The binder's task is to cover a surface that is greasy and charged at once. On the target, one helix offers L71, I75 and Y79 beside the acidic E72 and the polar S76. Next to it, a strand running from R87 to T91 exposes backbone groups that need hydrogen-bond partners. A good interface has to bury the apolar side chains, answer the charges on E72 and R87, and satisfy the strand's backbone. The target is an acylphosphatase from Methanomicrobiales, and the binder is a nanobody of 113 residues. Every structure and every outcome described here is computed; none is measured.

Target sequence: MQVSPDTSQNAGFSRNNATITLKIEISGHVQNIGFRACARKIAVHLGVTGEVMNLAGGAVLITARGEAFVLEKFISMLYGCPRAVIRGIATKEVDTGDFSDFMVRRGLFSK

Starting binder sequence: QVQLQESGGGLVQAGGSLRLSCAASGNTISNRMMGWYRQAPGKEREFVAAIISDGGTHYADSVKGRFTISRDNAKNTVYLQMNSLKPEDTAVYYCASIVPQYWGQGTQVTVSS

Modelled complex:
Amino acid sequence: MQVSPDTSQNAGFSRNNATITLKIEISGHVQNIGFRACARKIAVHLGVTGEVMNLAGGAVLITARGEAFVLEKFISMLYGCPRAVIRGIATKEVDTGDFSDFMVRRGLFSK
Amino acid sequence: QVQLQESGGGLVQAGGSLRLSCAASGNTISNRMMGWYRQAPGKEREFVAAIISDGGTHYADSVKGRFTISRDNAKNTVYLQMNSLKPEDTAVYYCASIVPQYWGQGTQVTVSS
């Protein structure tokens, strides 16, 4: 018998004020349209730290650190970036990433 | 951890309507970004709609004006109301949490012309 609240019941949804780091992969028509600059503007506005870069194949990878509900707002506002057509968002919480600002990075390779 | 179960799929004539439900168990979704995605045969899974913690909503251009995402916090359930259905809406529809991402099992929607 579980005698205390544990991570099995609360892991994904009870930690609204915890600071986390997400890898966010965004697919769609999101490269070469100013999307990374838009993401940086939104991140600065919300106090989200991290970085954004283009990936091979056309996706954009964002590493973003903030409280979970702020990161939800951040992702929501990306849909408003001009010319962007977001067809998919994949997220994964990661333990890495200690950022003082939010920077646009060159990708690991260019197209 | 949350478990998500979709229901409400089926066969419907073009122009018709369906409402999909996504029941969550194991945790509350009332303060979480939730979404609907779909995957047609031979295509990649694509975004359909999302609802964020403050109630804001977002839609793919292909469904805007026809589909409405909503949430009933008392029932821990997210809905997708799909109106004016077209054959190109045929797909398996998945409910998902987004931050962090967990997927439901999917429900088939088939729109016949």
């Amino acid at each position: 018998m579980q005698v205390s609240p544990d991570t099995s019941q609360n892991a994904g949804f009870s930690r609204n004020n915890a600071t986390i780091t997400l890898k966010i992969e965004i697919s769609g028509h999101v490269q070469n349209i100013g999307f990374r600059a838009c993401a940086r503007k939104i991140a600065v506005h919300l106090g989200v730290t991290g970085e954004v870069m283009n990936l091979a194949g056309g996706a954009v990878l964002i590493t973003a650190r903030g409280e979970a509900f702020v990161l939800e707002k951040f992702i929501s506002m990306l849909y408003g970036c001009p010319r962007a057509v977001i067809r998919g968002i994949a997220t994964k919480e990661v333990d890495t990433g200690d950022f003082s600002d939010f920077m646009v990075r060159r990708g690991l390779f260019s197209k | 951890q949350v478990q998500l179960q979709e229901s409400g799929g089926g066969l419907v004539q073009a122009g018709g309507s369906l409402r999909l439900s996504c029941a969550a168990s194991g945790n509350t979704i009332s303060n979480r970004m939730m979404g609907w995605y779909r995957q047609a045969p031979g295509k990649e899974r694509e975004f359909v709609a999302a609802i964020i913690s403050d109630g804001g909503t977002h839609y793919a251009d292909s469904v805007k004006g026809r589909f409405t995402i909503s949430r009933d916090n008392a029932k821990n359930t997210v809905y997708l109301q799909m109106n004016s259905l077209k054959p190109e809406d045929t797909a398996v529809y998945y409910c998902a949490s987004i931050v962090p991402q967990y997927w439901g099992q999917g429900t088939q929607v088939t729109v016949s012309s």

In the starting model, all three binder loops take part. In CDR1, N27 and R32 lie against the target's F13, R32 also hydrogen bonds to N16, and M33 covers E72 and I75. In CDR2, I52 rests on S76, D54 forms a salt bridge with K73, and H58 meets S76 and Y79. In CDR3, V99 fills the space between L22 and E72, while I98 and Q101 hydrogen bond to the strand at T91. The framework residues Y37 and F47 add contacts to I89, R87 and Y79. This design is the first incumbent.

The first variant carries T28->S in CDR1. The substitution leaves predicted affinity for the target as is, and the incumbent stays. T28 only grazes the target's F13, and S28 has no lasting contact. The modelled pose moves a little, and the binder's R32 lets go of F13. The substitution removes a single methyl group from a side chain that does little at the interface, which probably explains the small effect.

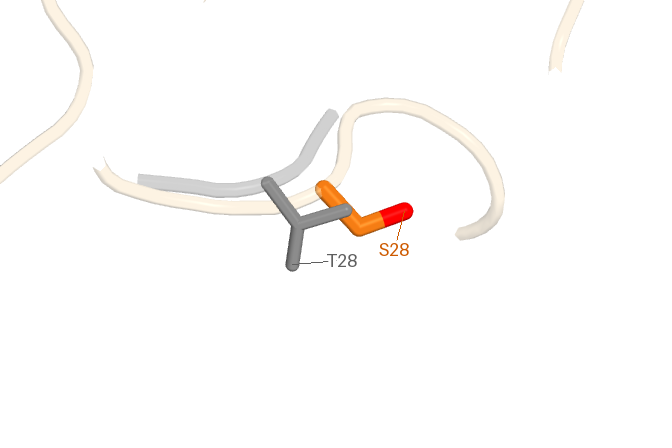
Close-up of T28->S, with the old side chain in gray and the new one in orange; no target residue (blue) is close enough to be drawn. Throughout, dashed lines are the polar contacts of just the one model drawn; the text goes by what most predictions agree on, which may be fewer bonds.

The next variant combines G26->N in CDR1 with S53->D in CDR2. Set against the incumbent, its predicted binding is inferior, and it is not carried forward. G26 has no steady contact with the target, and S53 makes only a light one with E72. The model does not place either new side chain reliably. D53 would bring a negative charge close to the acidic E72, a likely source of repulsion, but the two substitutions are not tested apart.

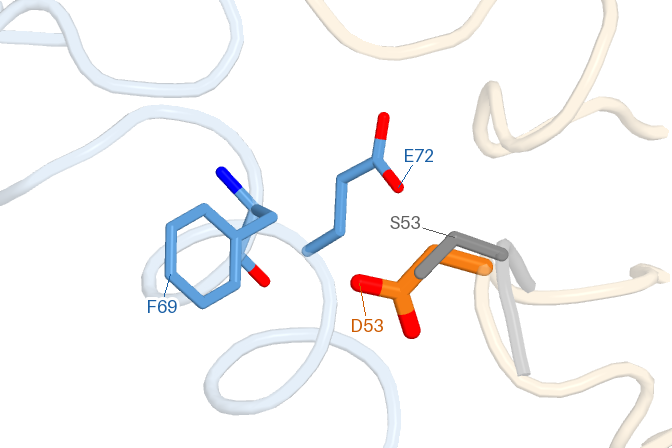
Close-up of S53->D, laid onto the earlier design's pose, with target residues F69 and E72.

The same CDR2 position is changed alone in S53->P. For this variant, the interface with the target is predicted to bind worse, so the incumbent remains. S53 touches E72 lightly, and the modelled position of P53 is uncertain. Proline is rigid and has no hydroxyl, so it may suit neither the loop nor its polar neighbour.

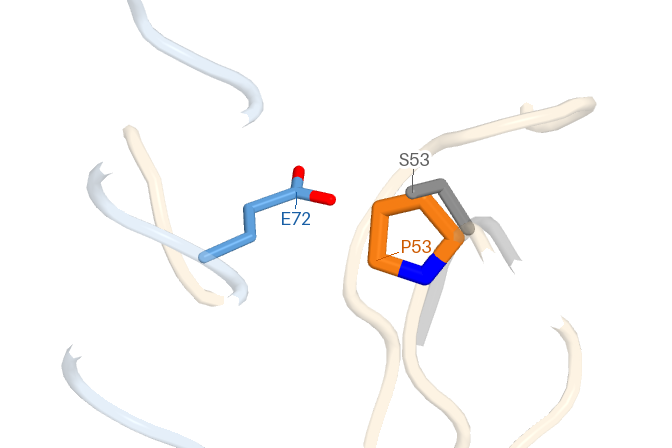
Close-up of S53->P, laid onto the earlier design's pose, with target residue E72.

In CDR3, the variant S97->R replaces a small polar side chain with a long, positively charged one. If tested, it should come out ahead of the incumbent, according to the prediction, and it becomes the new incumbent. The contacts do not explain why. S97 lies against the target's F13, whereas R97 has no lasting partner, and R32 loses its own contact with F13 as the pose shifts. On paper the interface gives up contacts, yet it is ranked higher.

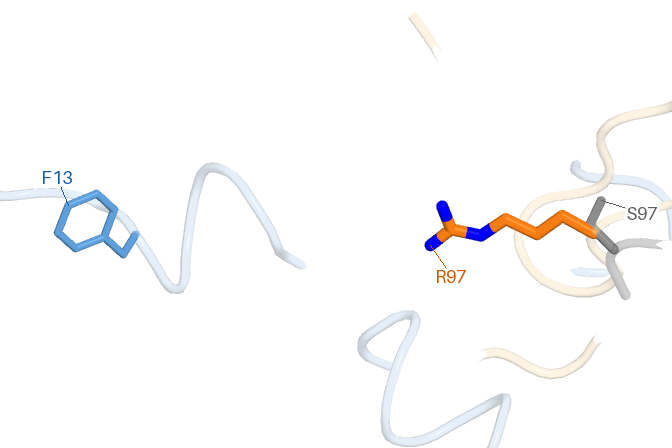
Close-up of S97->R, with target residue F13.

With R97 in place, the binder's R32 in CDR1 lies against the target's F69 and forms a salt bridge with E72. The variant R32->K is annotated as affinity-reducing by prediction, and the incumbent is kept. Lysine retains the positive charge, but its modelled placement is not dependable. Its charge sits on a single amino group, so it probably replaces arginine's broader, flatter charged group poorly between an aromatic ring and an acid.

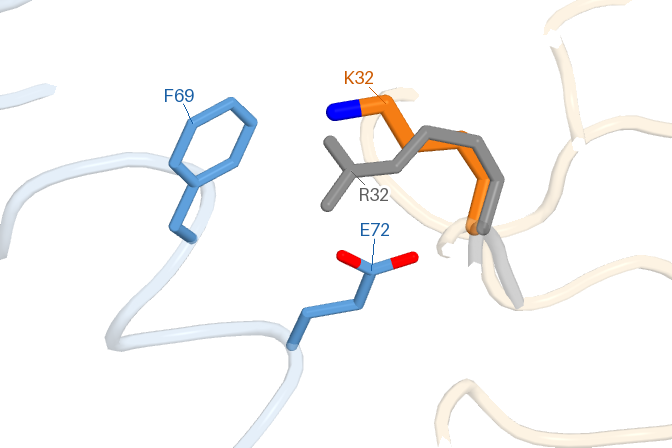
Close-up of R32->K, laid onto the earlier design's pose, with target residues F69 and E72.

The variant I52->Q places a polar side chain in the middle of CDR2. On the binder, this gives predicted binding down versus the incumbent, which stays in place. I52 rests on the target's S76; Q52 does too, and adds a hydrogen bond to it. Elsewhere Q101 gains contacts with A90 and T91, while D61 loses its contact with R87. The new hydrogen bond evidently does not compensate, perhaps because burying a polar amide costs more than burying an apolar chain.

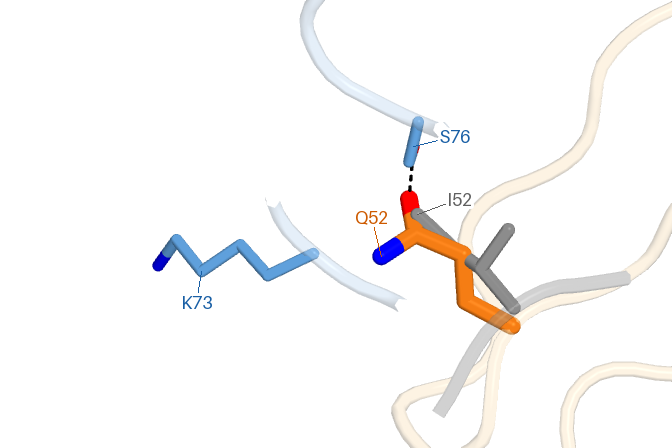
Close-up of I52->Q, with the old binder laid onto the new pose and target residues K73 and S76.

At the start of CDR2, the variant A50->Y exchanges a very small side chain for a large aromatic one. The substitution weakens predicted affinity for the target and is dropped. A50 has no steady contact with the target, so no specific interaction is given up, and the model is unsure where Y50 goes. The likeliest problem is bulk: a ring needs room that a methyl group does not.

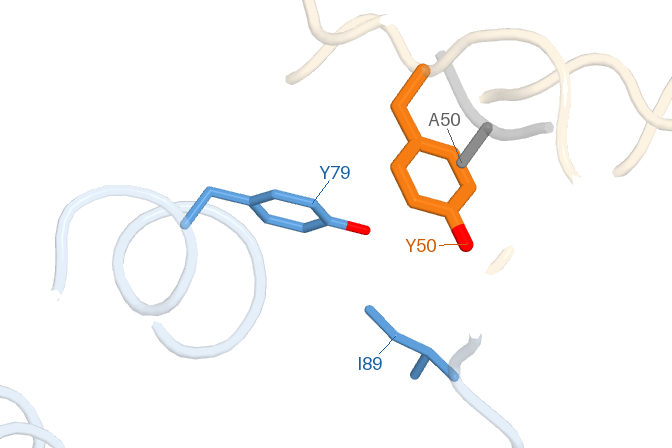
Close-up of A50->Y, with target residues Y79 and I89.

Two neighbours in CDR3 change together in the variant P100->G plus Q101->R. Set against the incumbent, its predicted binding is far inferior, and the incumbent stands. P100 has no lasting contact here, while the side chain of Q101 hydrogen bonds to the backbone of the target's T91. Neither replacement is placed with confidence. Glycine may loosen the loop, and arginine is longer and charged where glutamine is neutral, but the pair cannot be separated.

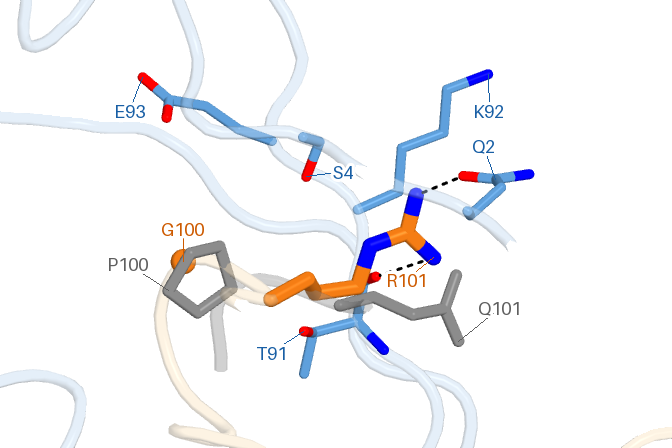
Close-up of P100->G and Q101->R, with target residues Q2, S4, T91, K92 and E93.

The variant Q101->N shortens that CDR3 side chain by one carbon and keeps its amide. For this variant, the interface with the target is predicted to bind better, and it becomes the new incumbent. Q101 hydrogen bonds to the backbone of T91; N101 still hydrogen bonds to T91, though no longer to its backbone. The pose shifts, and the binder's F47 now reaches I89. The shorter amide may let the loop sit more comfortably against the strand while keeping a polar partner there.

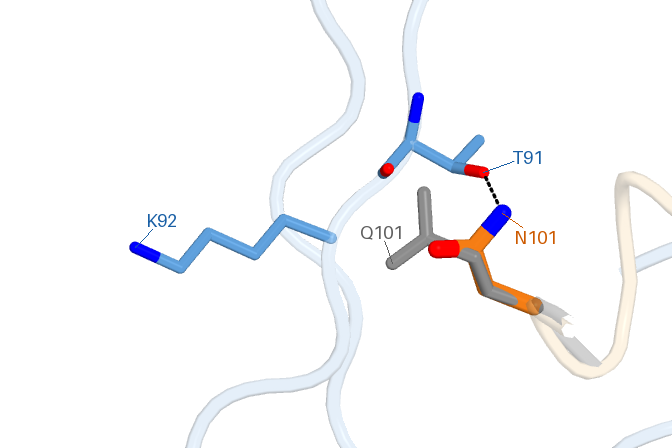
Close-up of Q101->N, with the old binder laid onto the new pose and target residues T91 and K92.

The variant I98->M alters an apolar CDR3 residue whose backbone hydrogen bonds to the target's T91. If tested, it should come out behind the incumbent, the model predicts, so the incumbent is retained. The backbone hydrogen bond survives, as expected when only the side chain changes, but the pose moves and F47 loses its contact with I89. Methionine is as greasy as isoleucine but more flexible, so shape rather than polarity is the probable issue.

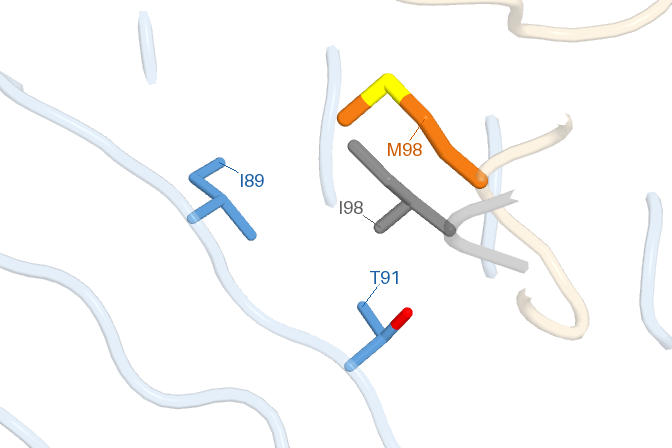
Close-up of I98->M, with target residues I89 and T91.

At the end of CDR3, the variant Y102->W swaps one aromatic side chain for a larger one. The predicted annotation is affinity-neutral, and the incumbent does not change. Y102 lies against the target's G12, and W102 has no lasting contact. Losing that contact costs nothing noticeable, which suggests that it contributes little.

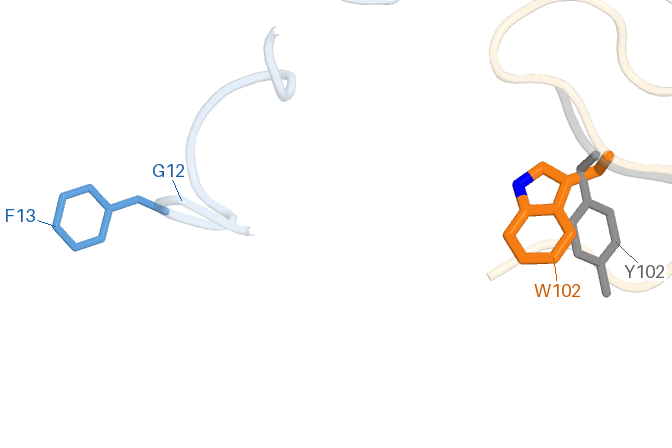
Close-up of Y102->W, with target residues G12 and F13.

The variant R32->F returns to the CDR1 arginine and replaces it with an uncharged aromatic residue. On the binder, this puts predicted binding far down versus the incumbent, which is kept. R32 contacts F69 and holds a salt bridge with E72. F32 could in principle favor the first, but it cannot form the second, and its modelled position is unreliable. The lost charge is the simplest explanation.

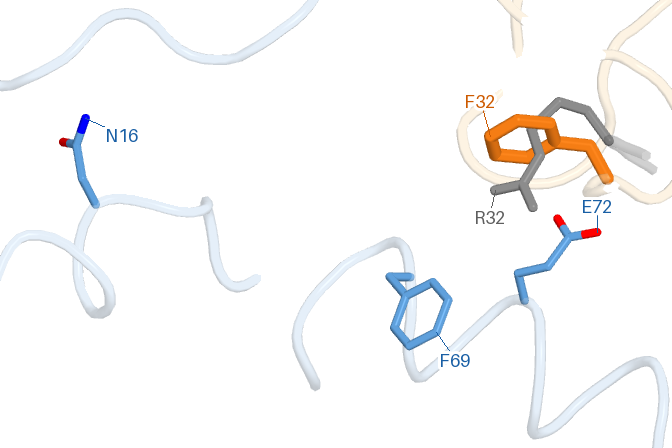
Close-up of R32->F, with target residues N16, F69 and E72.

The next variant joins N31->F in CDR1 with I52->M in CDR2. Together the substitutions improve predicted affinity for the target, and the pair becomes the new incumbent. The local contacts hardly change: residue 31 brushes E72 before and after, and residue 52 rests on Y79 in both cases. Meanwhile R97 loses a hydrogen bond to N16, and N101 loses its hydrogen bond to T91. The contacts therefore do not account for the gain, and it cannot be assigned to either substitution.

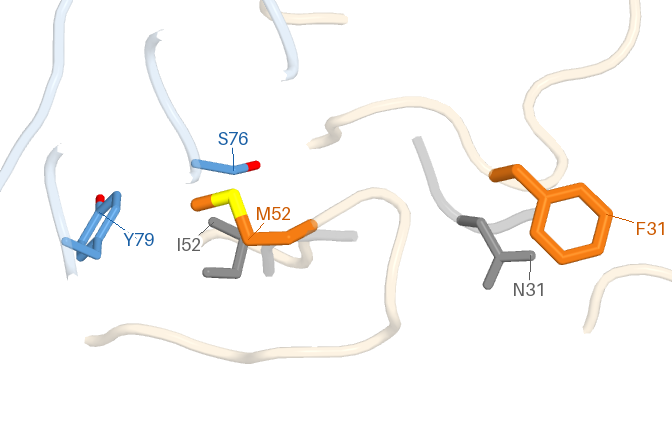
Close-up of N31->F and I52->M, with target residues S76 and Y79.

Y102->W is now tried again, on the altered background. Set against the incumbent, the variant's predicted binding is indistinguishable, and the incumbent stays. Neither Y102 nor W102 has a lasting contact with the target in this setting, so there is little at the interface for the exchange to alter.

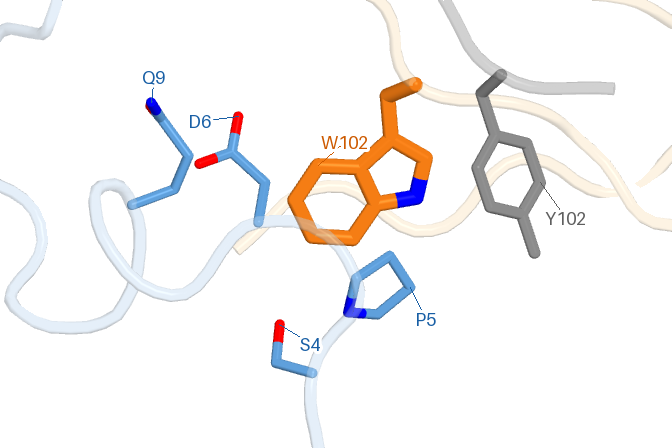
Close-up of Y102->W on the newer background, with target residues S4, P5, D6 and Q9.

The variant R32->Y puts an aromatic ring with a hydroxyl group in place of the CDR1 arginine. For this variant, the interface with the target is predicted to bind far worse, and it is not adopted. R32 still forms its salt bridge with E72. Y32 is polar at its tip but normally uncharged, so it cannot replace that ion pair, and the model does not place it confidently.

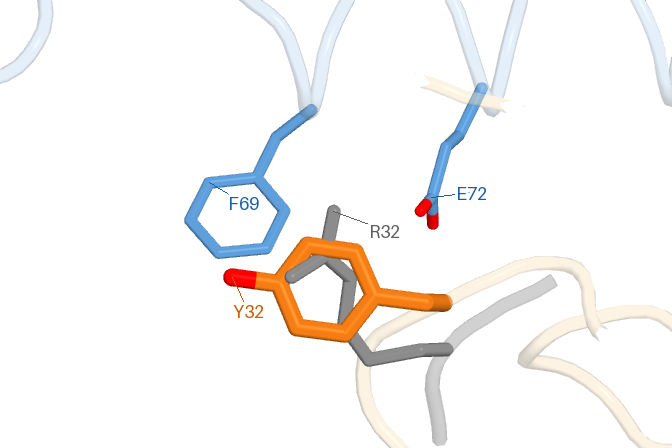
Close-up of R32->Y, laid onto the earlier design's pose, with target residues F69 and E72.

The variant M52->L keeps the CDR2 position apolar but makes the side chain shorter and branched. If tested, it should come out behind the incumbent, by prediction, and M52 remains. M52 rests on the target's Y79, while L52 touches both Y79 and S76. An additional neighbour does not bring a better ranking; methionine's longer, more flexible chain may simply fit this surface better.

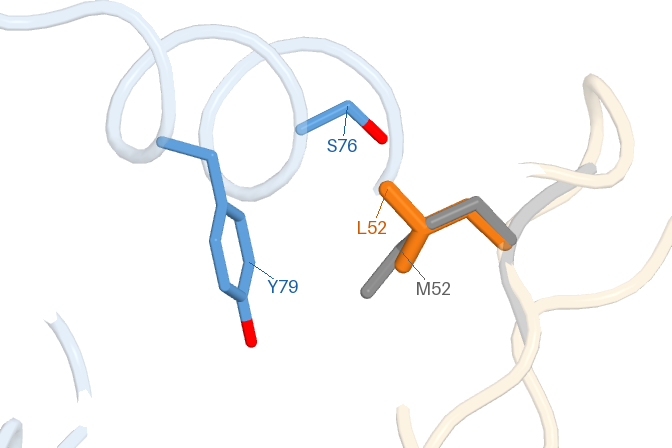
Close-up of M52->L, with the old binder laid onto the new pose and target residues S76 and Y79.

The last variant combines M52->P in CDR2 with N101->Q in CDR3. Its predicted annotation is strongly affinity-reducing, and the incumbent is retained. P52 touches S76 instead of Y79. Q101 stays against T91 and gains a hydrogen bond to its backbone. The pose shifts, however, and both the salt bridge from R32 to E72 and the contact between I98 and T91 disappear. Loss of the ion pair probably matters, though the two substitutions cannot be judged separately.

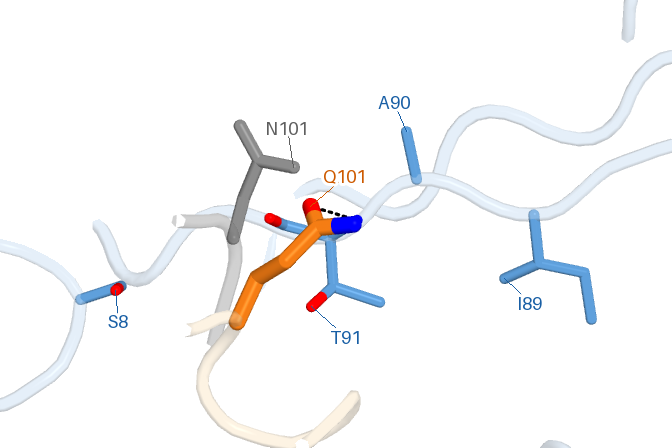
Close-up of N101->Q, with target residues S8, I89, A90 and T91.

The best design overall is therefore the starting nanobody with N31->F, I52->M, S97->R and Q101->N. It is predicted to bind far better than the start, and its modelled interface carries moderate confidence.

Final binder sequence: QVQLQESGGGLVQAGGSLRLSCAASGNTISFRMMGWYRQAPGKEREFVAAIMSDGGTHYADSVKGRFTISRDNAKNTVYLQMNSLKPEDTAVYYCARIVPNYWGQGTQVTVSS

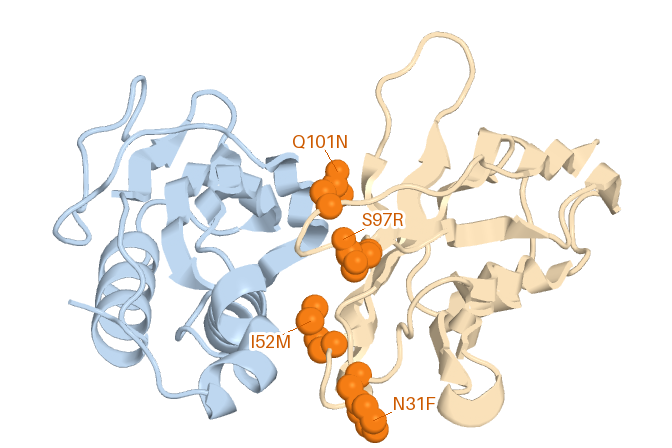
The whole final complex, with the target in pale blue, the binder in pale orange, and the side chains that differ from the start shown as orange spheres.

Taken together, the predictions favor a binder that meets the target's E72 with an arginine at position 32. Lysine ranks worse there, and the uncharged rings of phenylalanine and tyrosine rank far worse. Position 52 should be apolar, and methionine is preferred over leucine beside Y79; its advantage over isoleucine is less certain, because it arrives together with N31->F. Glutamine at 52 is disfavored, as is proline in the one pairing that includes it.

Along the strand, position 101 favors a short amide: asparagine ranks above glutamine when changed alone, and the pairing that brings in arginine does far worse. I98 is best kept, since methionine ranks lower even with the backbone hydrogen bond to T91 intact. Around these positions, M33 and V99 cover apolar parts of the helix and strand, F47 lies along R87 to I89, Y37 hydrogen bonds to the backbone of I89, and D61 pairs with R87.

The predictions also advise against bulk at position 50 and against proline at 53; aspartate at 53 is suspect, though it is seen only alongside G26->N. Arginine at 97 is favored for reasons the contacts do not reveal. Positions 28 and 102 tolerate the conservative changes tried, so they offer little leverage.